User: The target is ribosome-binding factor A from Chloroflexota.

Target sequence: MTIKAERVAELILNHLSQIFLMEARDPRLQGLTITDVQLDRELEHAQIYVNALGEDDRADDVIEALEHAQGYLRSELASRLRLRRMPLLHFHWDFSLARAMQMEELLDSIKENESLGSAGSDKQVDQGGKDEELHD

Starting minibinder: SLFRRLYKLGMKRIARGSMRRIQAARKDGKNAPEKIKQIRKEFQQEMKEMFLALLKLQAALEAAAQ

Predicted structure:
Amino acid sequence: MTIKAERVAELILNHLSQIFLMEARDPRLQGLTITDVQLDRELEHAQIYVNALGEDDRADDVIEALEHAQGYLRSELASRLRLRRMPLLHFHWDFSLARAMQMEELLDSIKENESLGSAGSDKQVDQGGKDEELHD
Amino acid sequence: SLFRRLYKLGMKRIARGSMRRIQAARKDGKNAPEKIKQIRKEFQQEMKEMFLALLKLQAALEAAAQ
Repeated sequence: MTIKAERVAELILNHLSQIFLMEARDPRLQGLTITDVQLDRELEHAQIYVNALGEDDRADDVIEALEHAQGYLRSELASRLRLRRMPLLHFHWDFSLARAMQMEELLDSIKENESLGSAGSDKQVDQGGKDEELHD
Repeated sequence: SLFRRLYKLGMKRIARGSMRRIQAARKDGKNAPEKIKQIRKEFQQEMKEMFLALLKLQAALEAAAQ
């Protein structure tokens, strides 16, 4: 039942976020955020998507640490949730944060060009373009 | 759910701000590792504050609905 799976996914998001944000002492888990939790119909498998500030080069180390901690994390969640059976946890790196940053940079570029396009093409933004968010 | 929605919106907003600061620190280059460490710390604190605010909101909504 998808409604029950949605509720359990919310509980997992809530309690895992508490663990990562407030309780984790492992340096590899510092700064980690959960971006999504999806649970299957039978409540047997939880897909947990994580990221750390778009630092995608940390993905392998972080995922390895989380997989090694799966038993601990599952036990902690089981004690906090009132579930008869706790799903297995599967961790995935969420690469979409880096794409969101690229999208923001593109949108900022369009906004800058729109402002300049309104006044004509009087501003050059080649390598002499001075960086930063348009301090003029 | 409302909690999940608000969490995702807040998390994305905070993360984008911190990622822009990390990118700027890398572009500058000087003392970038130290600056990035500080930015990660501040991100963690902002996430904690947002998460605690959401927990308080959820508890208040539950109390009002009882």

Model: All structures and effects on binding here are computed predictions, not measurements.

User: Binder K48, in helix 2, rests against target L21. What's K48A likely to do to binding?

Model: Likely nothing, so the starting design remains the reference. Alanine touches target M22 instead, suggesting that a small side chain can also serve beside this nonpolar patch.

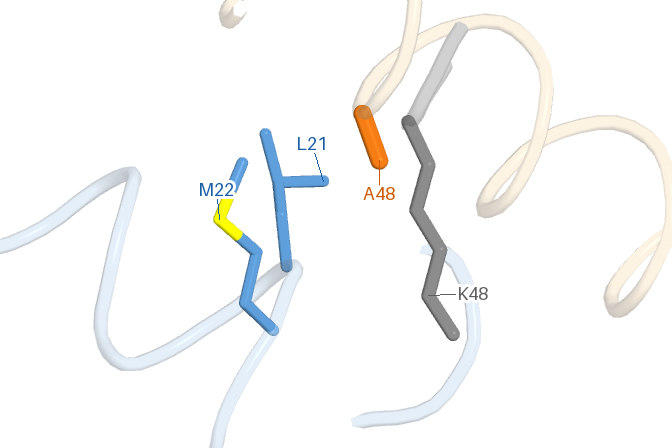
K48A beside target L21 and M22, with the old side chain gray, the new one orange and target residues blue. Throughout, dashed lines are the polar contacts of just the one model drawn; only those that persist from model to model count as bonds in the text.

User: Binder R20, in helix 1, contacts target M101 and forms salt bridges with E104 and D108. How does R20N look for binding?

Model: Unremarkable, with predicted binding unchanged, and it is not kept. Asparagine only grazes target M101, so those salt bridges appear dispensable.

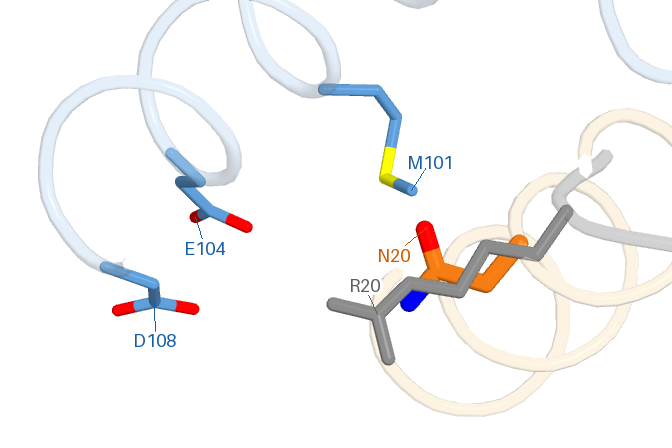
R20N with target M101, E104 and D108.

User: Binder F3, early in helix 1, lies against target E10 and N14. How does F3I fare compared with the reference?

Model: It fares worse in the prediction and is dropped. Isoleucine makes no lasting target contact, probably because its shorter, branched side chain cannot reach the surface the ring covers.

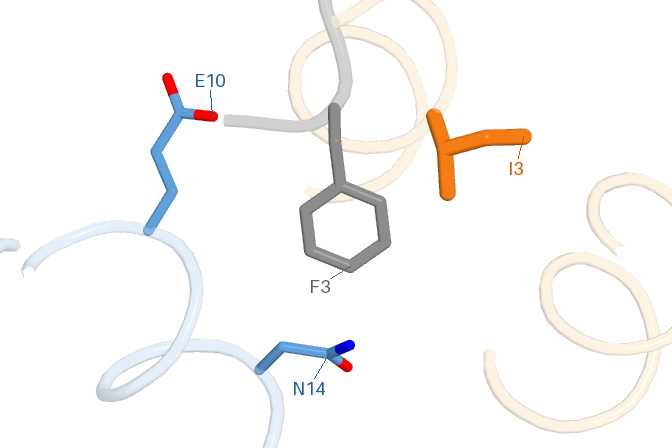
F3I with target E10 and N14.

User: Binder Q23, in helix 1, hydrogen-bonds to target E105. Does Q23A improve complementarity at the interface?

Model: No, modelled binding is unchanged, and the reference stands. Alanine loses touch with the target, which implies that this hydrogen bond adds little.

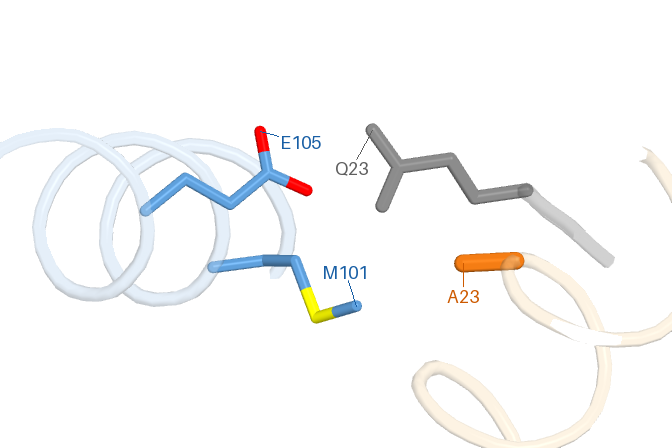
Q23A with target M101 and E105.

User: Binder N31 sits in a loop, without a stable target contact. What's N31G likely to do to binding?

Model: Likely nothing, so N31 stays. Glycine is also out of contact, and the position is probably too remote to matter much.

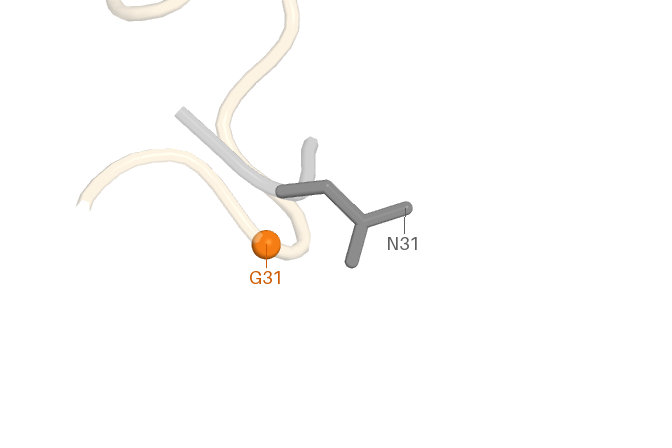
N31G, with no target residue near enough to draw.

User: The next trial revisits binder F3, which meets target E10 and N14, along with Q44 in helix 2, which hydrogen-bonds to the target backbone at F20, L21 and G31. How does F3T+Q44T look?

Model: Poor; predicted binding deteriorates, and neither is kept. Binder T3 only brushes target E10, while T44 skims target L21, Q30 and G31. Threonine seems too short at both sites. Given F3I, losing the ring could explain the decline, so the cost of Q44T is unclear.

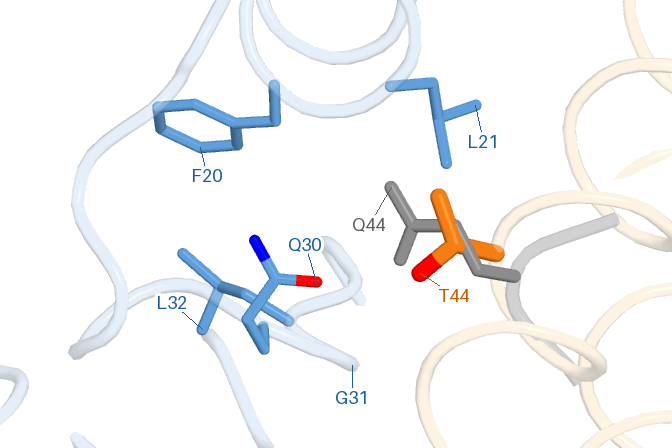
Q44T with target F20, L21, Q30, G31 and L32.

User: The binder's terminal S1 hydrogen-bonds to target E10, and its I36, in helix 2, hardly reaches target E55. How does S1R+I36L fare against the reference?

Model: About equally in the prediction, so the pair is set aside. Binder R1 forms a salt bridge with target E6 and bonds to E10 through its own backbone, while leucine makes no steady contact. Salt bridges to target E55 and D108 disappear elsewhere, perhaps offsetting the gain.

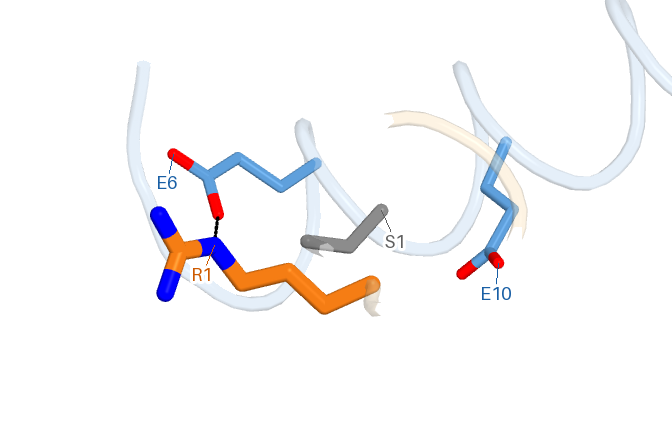
S1R with target E6 and E10.

User: In helix 1, binder R4 forms salt bridges with target E6 and D36, lies along E10 and L13, and hydrogen-bonds to the V37 backbone. Binder Y7 touches target L13 and bonds to the I34 backbone. Does R4M+Y7Q improve complementarity?

Model: No, computed binding worsens, and both are discarded. Methionine still lies along target E10 and L13, and glutamine bonds to target S17, but the salt bridges and backbone bonds are gone. Those polar anchors plausibly matter, though this trial cannot separate the two mutations.

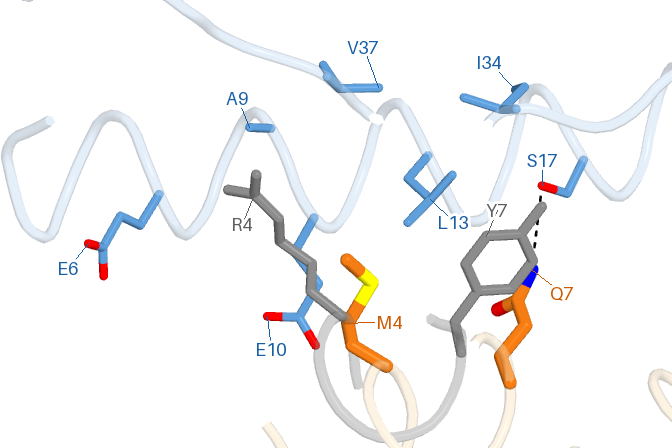
R4M+Y7Q with target E6, A9, E10, L13, S17, I34 and V37.

User: Binder R40, in helix 2, touches target L53 and pairs with E55, while sitting near the target's positive R58. What's R40Q likely to do to binding?

Model: Likely enhance it, and this variant becomes the reference. Glutamine hydrogen-bonds to the backbone of target L53. A neutral side chain presumably relieves repulsion from R58, which together with the new bond may outweigh the lost salt bridge.

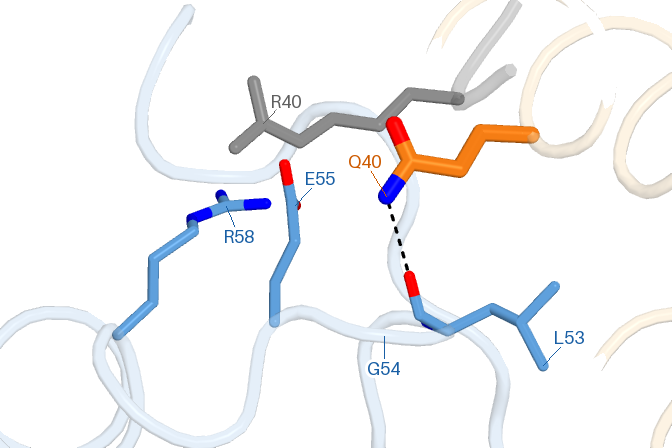
R40Q with target L53, G54, E55 and R58.

User: Binder R20 now contacts target M101 and forms a salt bridge with E104. How does R20H look?

Model: Unremarkable, with modelled binding unchanged, so R20 remains. Histidine keeps the contact with target M101 and hydrogen-bonds to E104. As with R20N, a full positive charge seems unnecessary.

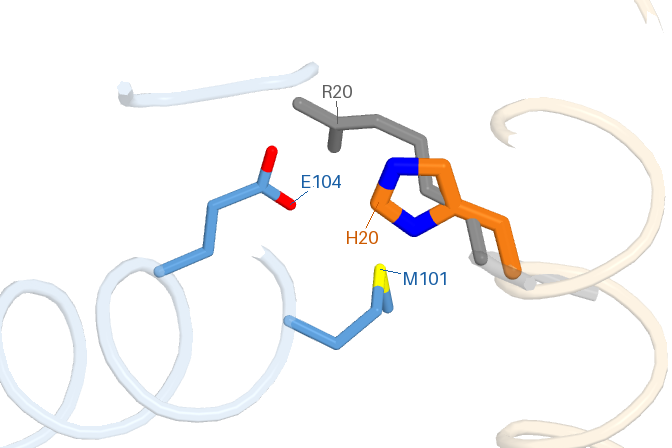
R20H with target M101 and E104.

User: In helix 1, binder M11 rests on target T35, and binder Q23 touches and hydrogen-bonds to target E105. How does M11Y+Q23I fare against the reference?

Model: It is predicted to fare better, and both join R40Q in the new reference. Tyrosine covers target T33 and T35, while isoleucine settles against target M101. Nearby, binder R16 trades its salt bridge with target E104 for contact with M101. A broad ring on a strand and a nonpolar side chain beside methionine are both plausible gains, but neither can be credited alone.

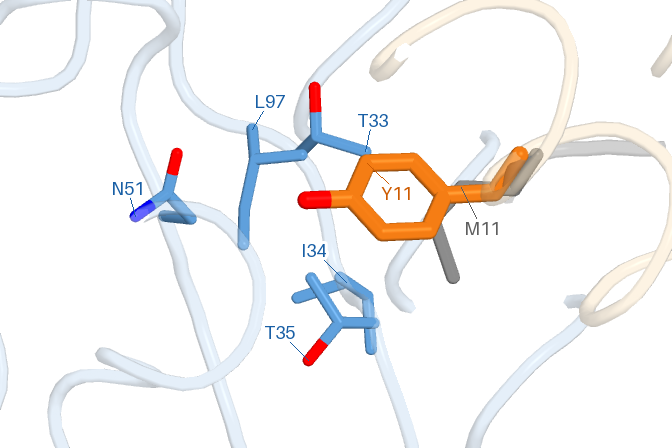
M11Y with target T33, I34, T35, N51 and L97.

User: With binder I23 against target M101, does I23K improve complementarity?

Model: No, predicted binding is unchanged, and I23 is retained. Lysine reaches target E105 instead and forms a salt bridge. The position appears to accept either kind of contact, consistent with its earlier tolerance of alanine.

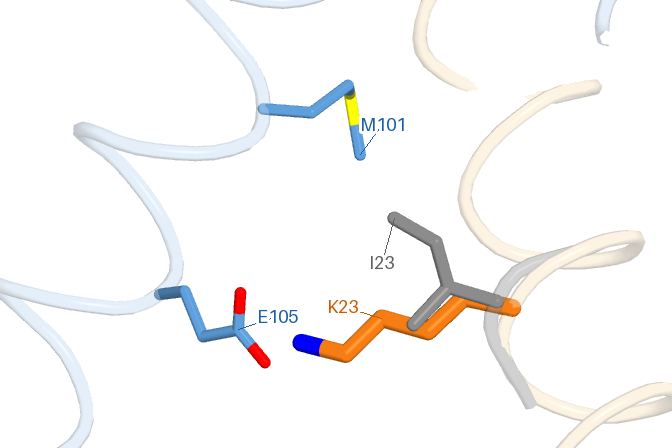
I23K with target M101 and E105.

User: Binder R4 still pairs with target E6 and D36 and bonds to the V37 backbone, while touching A9, E10 and L13. What's R4Y likely to do to binding?

Model: Likely nothing, so R4 stays. Tyrosine lies against target M1, E6, E10 and L13 and hydrogen-bonds to D36, Q38 and the V37 backbone, while its own backbone bonds to E10. Packing and hydrogen bonds can apparently stand in for the charge. The methionine in R4M+Y7Q offers no such bonds.

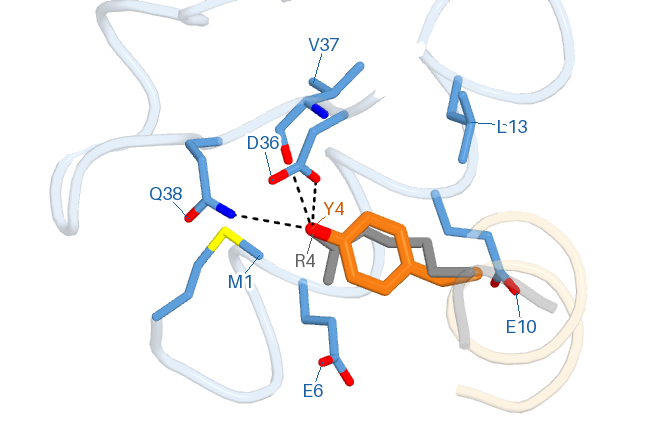
R4Y with target M1, E6, E10, L13, D36, V37 and Q38.

User: Binder R20 pairs with target E104, and binder I23 touches target M101. How does R20K+I23L look?

Model: Unremarkable; expected binding is about the same, and the reference holds. Lysine keeps the salt bridge, and both new residues contact target M101, so these conservative mutations probably preserve the local chemistry.

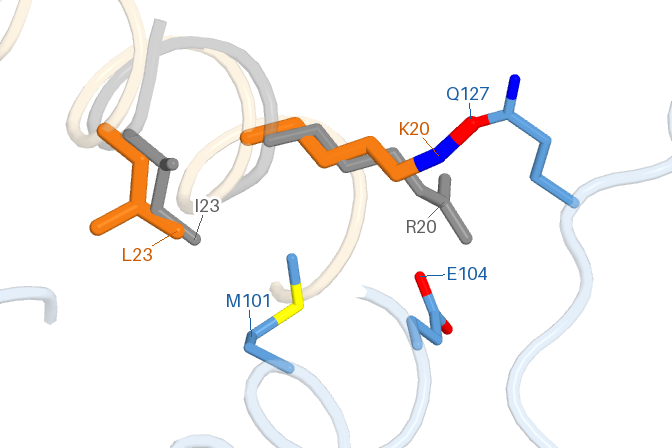
R20K+I23L with target M101, E104 and Q127.

User: Binder L55, in helix 2, has only a glancing contact with target N14. How does L55I fare?

Model: About equally in the prediction, and it is not adopted. Isoleucine meets target N14 just as lightly, so the changed branching likely has little to act on.

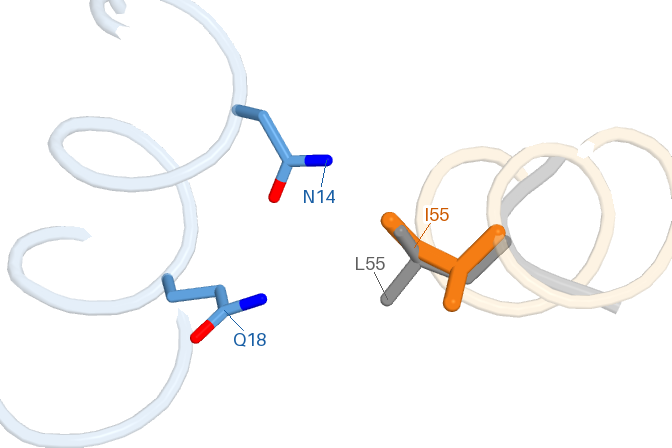
L55I with target N14 and Q18.

User: In helix 1, binder A15 sits against target L97, and binder S18 against target L53. Does A15M+S18Y improve complementarity?

Model: No, predicted binding worsens greatly, and the pair is rejected. Methionine contacts target N51, L53 and L97, and tyrosine still meets L53, so the contacts alone do not explain the drop. One or both side chains may be too bulky for this closely fitted stretch.

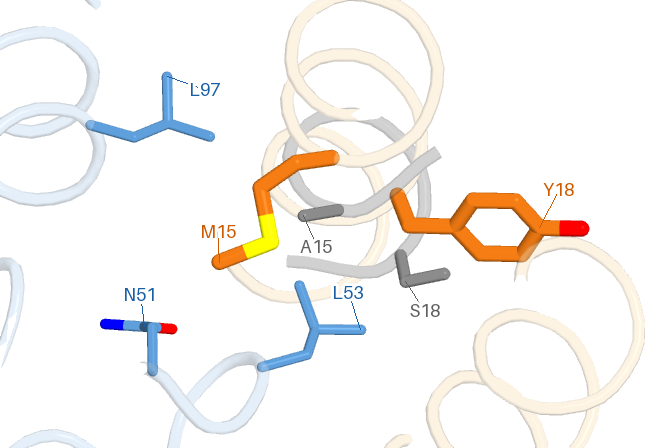
A15M+S18Y with target N51, L53 and L97.

User: Which design ranks best overall?

Model: The one carrying M11Y+Q23I+R40Q. Its predicted binding is far better than the starting design's, and its interface is modelled with confidence.

Final sequence: SLFRRLYKLGYKRIARGSMRRIIAARKDGKNAPEKIKQIQKEFQQEMKEMFLALLKLQAALEAAAQ

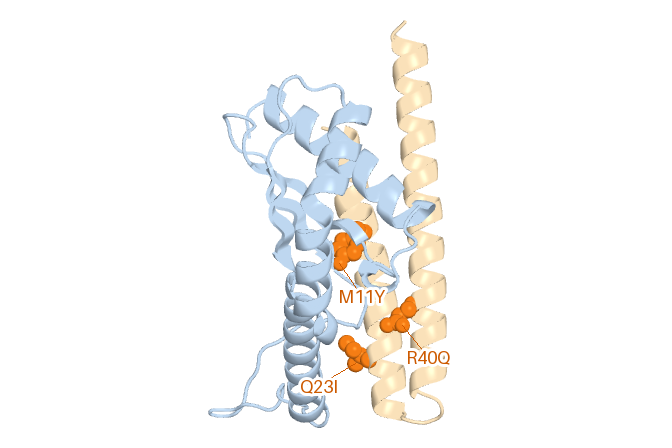
The final complex, with the target pale blue, the binder pale orange and the side chains of M11Y+Q23I+R40Q as orange spheres.

User: What does this target want from a binder?

Model: The predictions favor an aromatic ring at binder position 3, against target E10 and N14, and a long hydrogen-bonding side chain, arginine or tyrosine, at position 4. Binder Y7 and Q44 bond to the target backbone and look worth keeping, though each changes only as part of a pair. Tyrosine at 11, over target T33 and T35, is favored together with isoleucine at 23, where lysine or leucine also fits. Position 40 does better with neutral glutamine than with arginine.

Binder M19 contacts target L53, L97 and M101, and binder F51 covers the patch around target L21 and M22, although no trial tests either. Binder positions 20, 31, 48 and 55 tolerate the mutations tried.

The predictions argue against short, branched residues at position 3, stripping the polar anchors from 4 and 7 together, a positive charge near target R58, and enlarging 15 and 18 at once.